Student: The target is transcription elongation factor GreA from Nocardioidaceae.

Target sequence: MSEQTSAAVWLTQAKFDELKAELEELRGPTRSMIVKRVSDARDEGDLKENAGYHAARDELGKIDGRIQQLSEMLERAQVGETPADDGVVEPGMKVTVNLVGLDFEETFLFGAREMAGDDIKVYSPQSPLGQAIDGAKRGDTVTYTLPNGKEQQAEIVDAVPYSG

Starting minibinder: NRREALREIFYATSYILDEGVSKETIREFIKTLRGIAKEYKDDEFLRDIIEALIKYFEERLNQ

Co-folded model of the target and the binder:
Amino acid sequence: MSEQTSAAVWLTQAKFDELKAELEELRGPTRSMIVKRVSDARDEGDLKENAGYHAARDELGKIDGRIQQLSEMLERAQVGETPADDGVVEPGMKVTVNLVGLDFEETFLFGAREMAGDDIKVYSPQSPLGQAIDGAKRGDTVTYTLPNGKEQQAEIVDAVPYSG
Amino acid sequence: NRREALREIFYATSYILDEGVSKETIREFIKTLRGIAKEYKDDEFLRDIIEALIKYFEERLNQ
Repeated sequence: MSEQTSAAVWLTQAKFDELKAELEELRGPTRSMIVKRVSDARDEGDLKENAGYHAARDELGKIDGRIQQLSEMLERAQVGETPADDGVVEPGMKVTVNLVGLDFEETFLFGAREMAGDDIKVYSPQSPLGQAIDGAKRGDTVTYTLPNGKEQQAEIVDAVPYSG
Repeated sequence: NRREALREIFYATSYILDEGVSKETIREFIKTLRGIAKEYKDDEFLRDIIEALIKYFEERLNQ
């Protein structure tokens, strides 16, 4: 039984493991190295005029911000199963839609924003298009409402499990 | 080109119901949408959607 809540962040096991590895690297070896640079720069004297100290402090702040972000996200994560390859749209699918009448196709990962990467855009199940396509099958045409109040049809051209 | 404009418009539309989106991201969407509206000022379809999107996002910035 899959667990889905409005507060949960759906992730594949692979993405969860990737983000957890990043968190461990940042809060361990990477942070230790930057803390050491702050300490070394402090030993050089006047901290107000030390550009190396201020640069290292800034980098430490960025790292700590990322650590907090990852910690909070992984704490709320619900690791989902890879969806069945049955052509039914659900979170974890790579979906291709054709926006009828616009000569426009878009391929995206259907899932949580945290799944975003360099290679693929993410549309969430809570988005207007996402709500319309959730549970639909390859070959279906669905209708959803655009921000201007007009209806738009989307044809589901393909829906396959995301293996990224 | 118009295809890239549509991609940007529809991607921004996907954030309408996203309560967790940052104000910085919203400002970037508005900037992009205004650029598209200027480039495609004679395209009624694009203008109509963009105006609705910008109105929504500006209201979000004031919350």

Tutor: Every structure and outcome here reflects a computed picture of the interface, and none is an experimental measurement.

Student: What happens with N1S/D18E/T32L on the binder?

Tutor: N1 and T32 have no steady target contact, while D18, in a loop, forms a salt bridge with target R113. The mutant is predicted to be harmless but no better, so the starting design remains the current lead. E18 keeps the bridge and adds a hydrogen bond to target S124, suggesting that either acidic side chain serves.

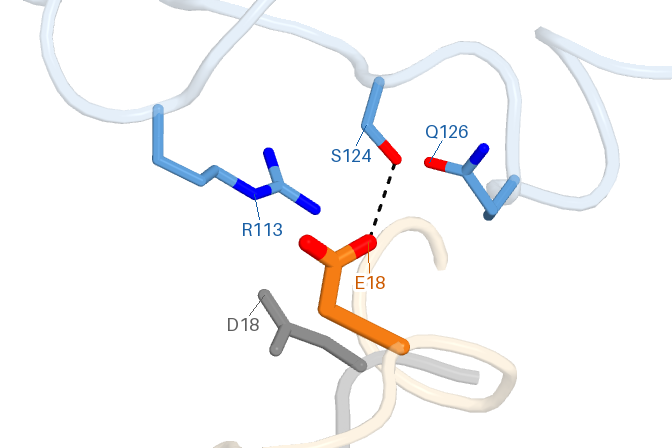
Binder swap D18E, with the old side chain gray, the new one orange, and target R113, S124 and Q126 blue. Each close-up shows one of several predicted models, with close polar atoms joined by dashes; the text counts only contacts that most of the models share.

Student: What about R7I/T13M, both in helix 1?

Tutor: R7 lies against target F104, E106 and K121, with a salt bridge to E106, and T13 touches target P147. The predicted effect is negative. I7 loses E106 altogether, while M13 reaches target L146 as well as P147. The lost contact or the longer methionine could be responsible.

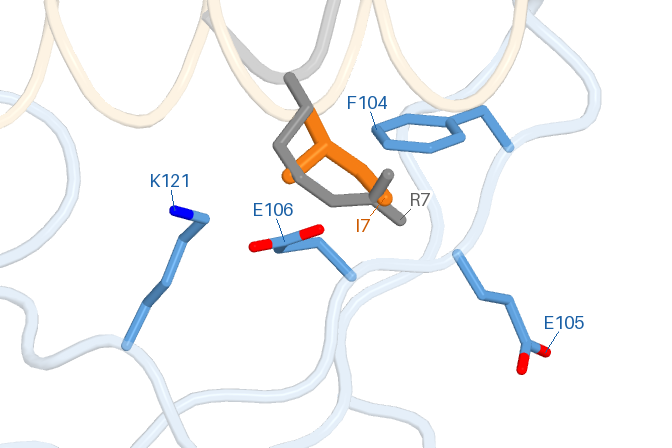
Binder swap R7I beside target F104, E106 and K121.

Student: How does F10L/Y15T/D48K fare?

Tutor: F10 sits among target L99, L102, Y144 and L146, Y15 touches target R113, and D48 hydrogen-bonds to target N148. This mutant is predicted to be harmful. L10 keeps L99 but trades its other partners for target E106 and Y123. T15 loses contact, K48 only grazes N148, and binder S14 loses its hydrogen bonds to R113. Leucine may fill the hydrophobic patch less well, though any of these losses could matter.

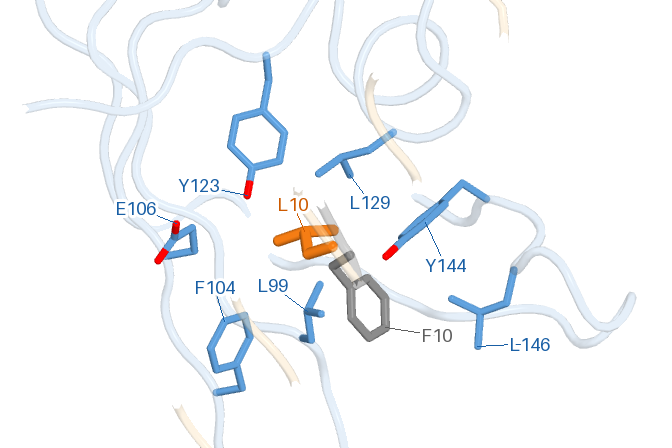
Binder swap F10L among target L99, E106, Y123, Y144 and L146.

Student: And R7L/I16F?

Tutor: R7 has its salt bridge to target E106, and loop residue I16 touches target P147. The predicted effect is neutral, so the current lead stays. L7 gives up the bridge but still meets target F104, E106 and K121, while F16 adds target P128. The bridge may be dispensable if the packing survives, or F16 may compensate.

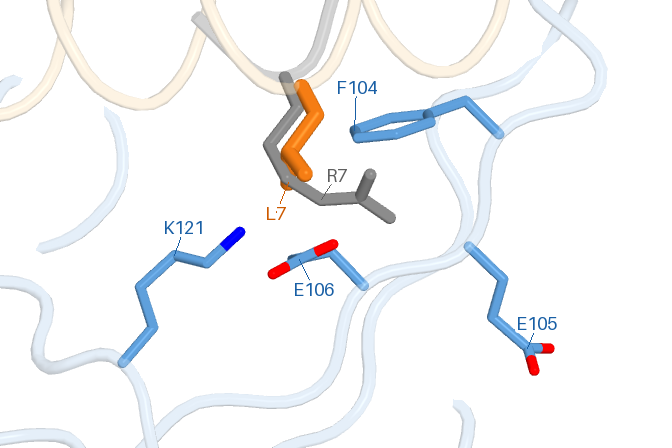
Binder swap R7L near target F104, E106 and K121.

Student: What does Y11A/L17I do?

Tutor: Y11, in helix 1, rests against target K121 and Y123, while loop residue L17 skims target Q126, P128 and Q131. The predicted effect is strongly negative. I17 gains contact with target Q126 and S127, but A11 hardly reaches Y123. Removing the ring's broad surface is the likely cost, though the swaps aren't separated.

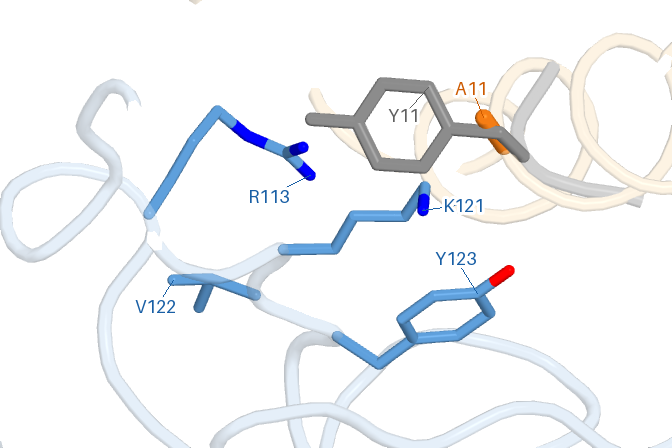
Binder swap Y11A with target R113, K121 and Y123.

Student: What comes of T13V/I49V?

Tutor: T13 touches target P147, and I49, in helix 3, meets target L146 and P147. The pair is predicted to be helpful and becomes the current lead. V13 keeps P147, V49 makes only faint contacts, and binder L17 settles against target P128. Replacing threonine's hydroxyl with a methyl may suit the nonpolar proline ring, but neither swap can take sole credit.

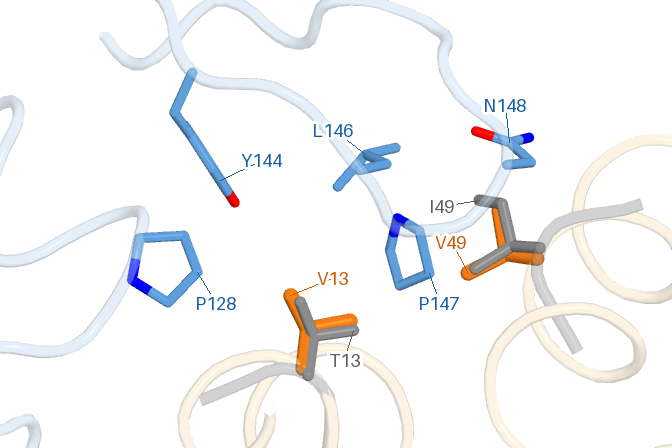
Binder swaps T13V/I49V around target P128, L146, P147 and N148.

Student: From there, what about Y11M/D18E?

Tutor: Y11 contacts target K121 and Y123, with a backbone hydrogen bond to the latter, and D18 pairs with target R113. The predicted effect is negative. M11 keeps both neighbours but lacks that hydrogen bond, while E18 retains the salt bridge. Since D18E is tolerated in an earlier mutant, the missing tyrosine is the likelier cause.

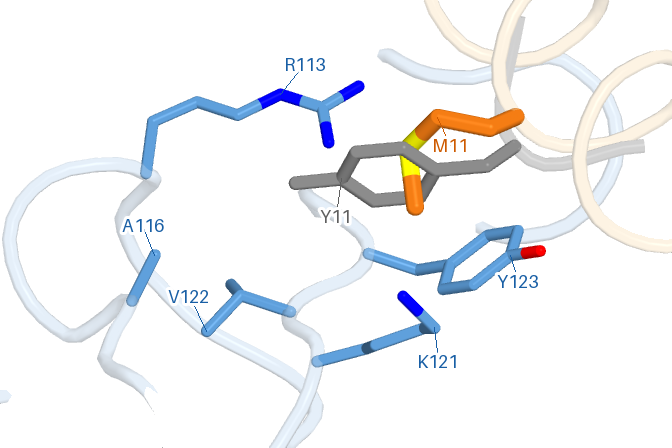
Binder swap Y11M beside target R113, K121 and Y123.

Student: How about R7Y/E8M/L53F?

Tutor: R7 meets target F104, E106 and K121, E8 has no steady partner, and L53, in helix 3, touches target P147. The combination is predicted to be very harmful. The binder can no longer be placed reliably, so no contacts explain the result. Crowding by the new rings is only a guess.

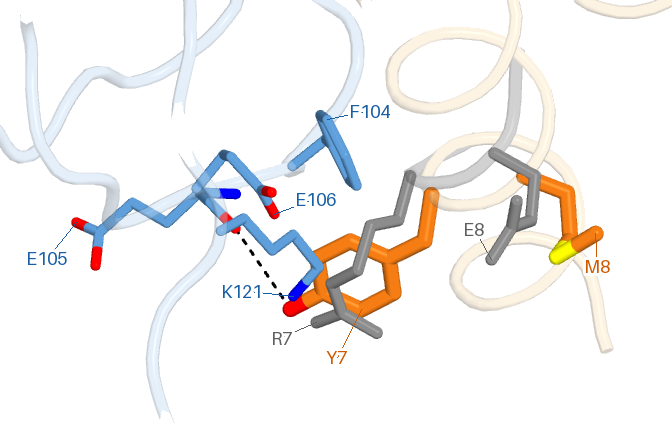
Binder swaps R7Y/E8M with target F104, E106 and K121.

Student: And E8R/L17F/D18A?

Tutor: E8 makes no lasting contact, L17 leans on target P128, and D18 bridges to target R113. Here the predicted effect is negative. R8 also finds no partner and F17 keeps P128, but A18 scarcely reaches R113. Losing the charge pair is the most plausible reason.

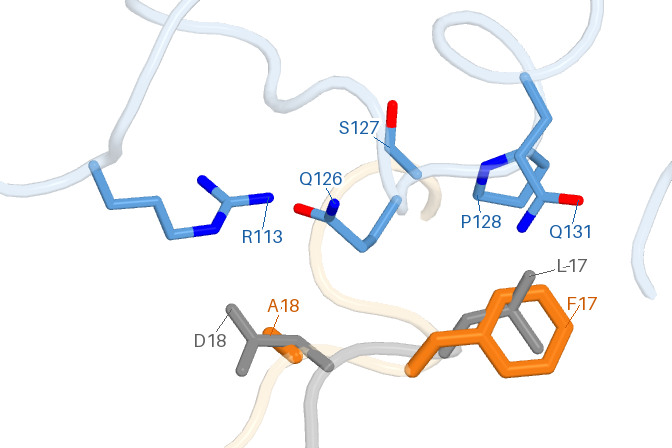
Binder swaps L17F/D18A near target R113, Q126 and P128.

Student: What happens with L6I/V13Q/Y15P?

Tutor: All lie in helix 1, where L6 touches target L102 and F104, V13 target P147, and Y15 target R113. The predicted effect is positive, making this the current lead. I6 keeps F104, Q13 keeps P147, and P15 has no steady contact. Binder R3 gains a salt bridge to target E106, and binder F10 trades target L102 and Y144 for V97 and F104. Proline at the helix's end might help reseat it, but the swaps act together.

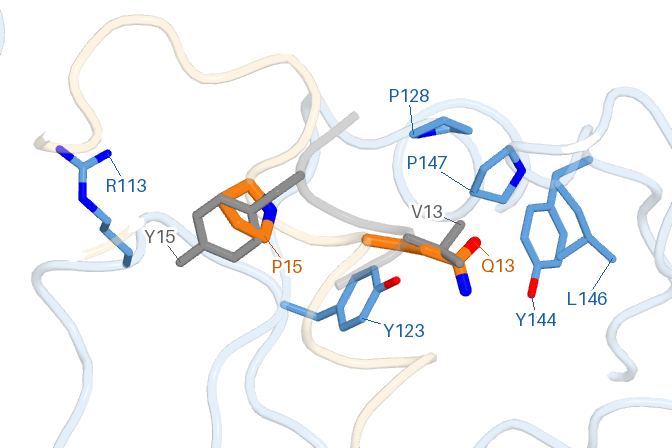
Binder swaps V13Q/Y15P with target R113, Y123 and P147.

Student: What does F10Y/V49F/L53A do to that design?

Tutor: F10 is now surrounded by target V97, L99, F104, E106, F108, Y123 and L129, while V49 and L53 touch target P147. The predicted effect is strongly negative, and the binder's placement is too uncertain to read contacts. Burying a hydroxyl in that mostly hydrophobic pocket could be costly, as could reshaping helix 3's face.

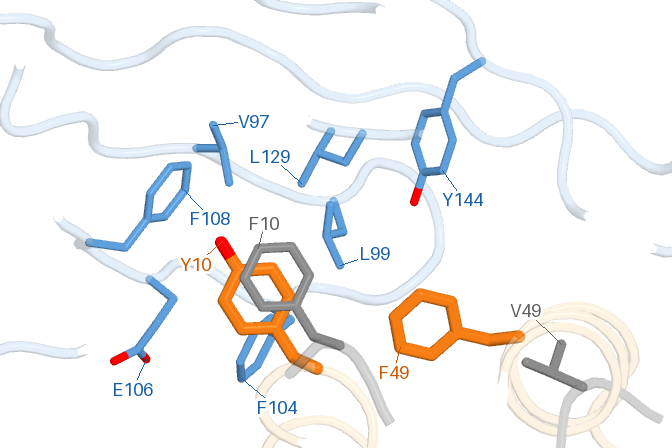
Binder swaps F10Y/V49F with target V97, L99, F104, F108 and L129.

Student: And L17N alone?

Tutor: In the current lead, L17 only brushes target Q126 and Q131. This swap is predicted to be helpful and is carried forward. N17 lies against Q126 and hydrogen-bonds to its backbone, while binder V21 gains contact with target R113. The credit belongs to this swap, probably because an amide can use a polar backbone group that leucine cannot.

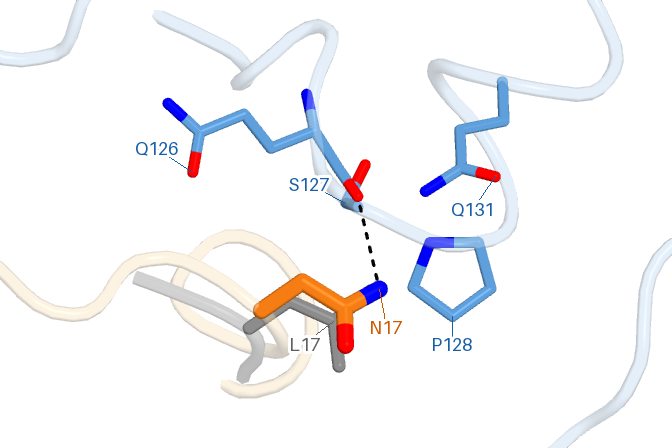
Binder swap L17N beside target Q126, S127, P128 and Q131.

Student: How does I6V/F45P/V49N turn out?

Tutor: I6 touches target F104. In helix 3, F45 covers target L102 and L146, and V49 meets target P147. The mutant is predicted to be harmful. V6 keeps F104, but P45 loses contact, N49 makes only glancing ones, and binder Q13 leaves P147. Reduced hydrophobic cover probably matters, and proline may also disturb this helix.

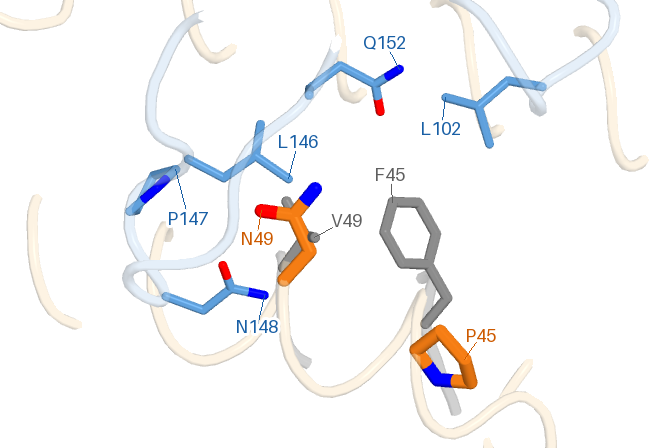
Binder swaps F45P/V49N near target L102, L146, P147 and N148.

Student: What about R3H/Q13F/A52L?

Tutor: R3 touches target F104 and hydrogen-bonds to the backbone of target E105. Q13 and A52 both meet target P147, with A52 also at target N148. The predicted effect is strongly negative. H3 loses the hydrogen bond. F13 and L52 reach target L146, but binder F45 loses it, and binder positions 13, 49 and 53 lose P147. The bulkier side chains may wedge this patch apart.

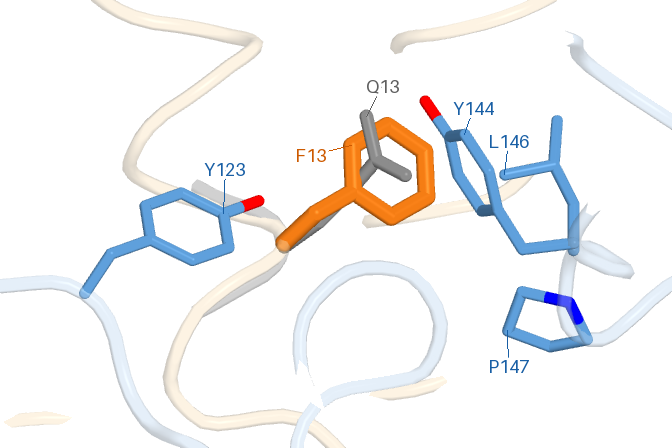
Binder swap Q13F among target Y123, Y144, L146 and P147.

Student: And V21I/D48L?

Tutor: Loop residue V21 rests on target R113, while D48 now only skims target N148 and K150. The pair is predicted to be harmless, without benefit, so the current lead stands. I21 grazes R113 and L48 grazes N148, suggesting that these contacts contribute little.

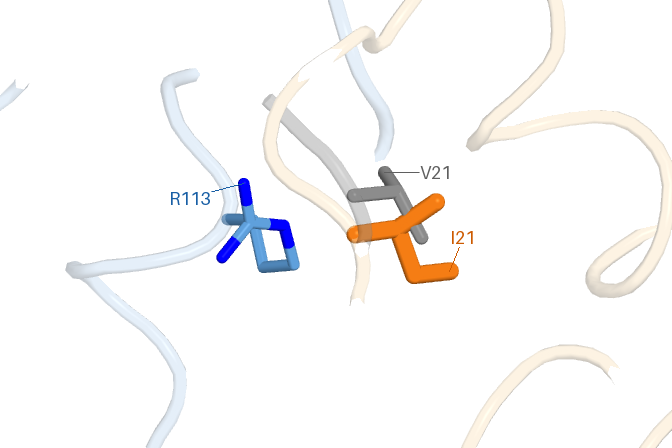
Binder swap V21I beside target R113.

Student: What does S14L do?

Tutor: S14, in helix 1, touches target Y123 and hydrogen-bonds to the backbone of target S124. The predicted effect is negative. L14 keeps Y123 but has no hydroxyl for that bond, and binder R3 also loses its bond to target E105. A small polar side chain seems to fit better here.

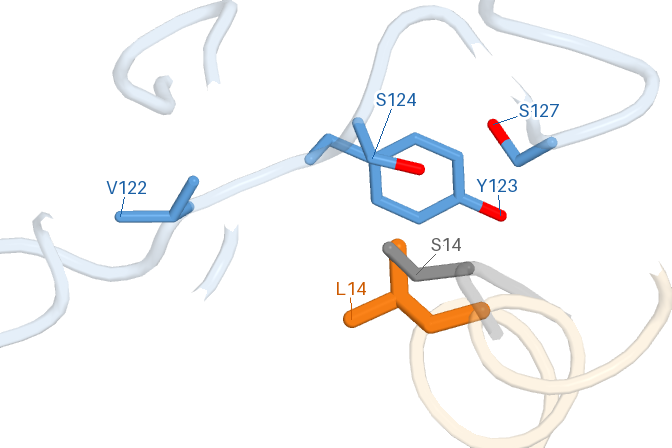
Binder swap S14L near target V122, Y123, S124 and S127.

Student: Which design comes out best overall?

Tutor: It carries L6I/T13Q/Y15P/L17N/I49V and is predicted to be far better than the start, with a confidently modelled interface.

Final sequence: NRREAIREIFYAQSPINDEGVSKETIREFIKTLRGIAKEYKDDEFLRDVIEALIKYFEERLNQ

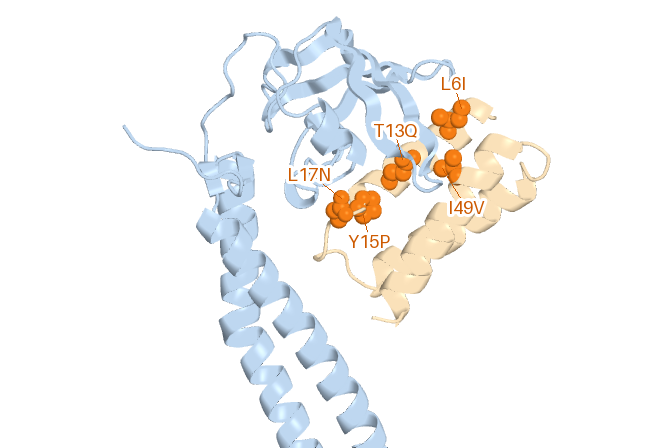
The whole final complex, with the target pale blue, the binder pale orange, and side chains that differ from the start as orange spheres.

Student: So what does this target want from a binder?

Tutor: The predictions favor an aromatic centre on helix 1, with F10 in the hydrophobic pocket around target V97, L99 and F104, and Y11 against target K121 and Y123. Nearby, they favor a small hydrogen-bonding residue at binder position 14 for the backbone of target S124, asparagine at 17 for the backbone of target Q126, and an acid at 18 for target R113. Binder R3 and R7 engage the target strand from F104 to E106, although leucine at 7 appears tolerable. On helix 3, nonpolar F45, V49, A52 and L53 together cover target L102, L146 and P147.

The predictions disfavor replacing the binder's rings at 10 and 11, removing the hydroxyl at 14 or the charge at 18, crowding target P147 with bulky residues, and stripping helix 3's hydrophobic face. Only the preferences at 14 and 17 rest on single swaps, so the others are less certain.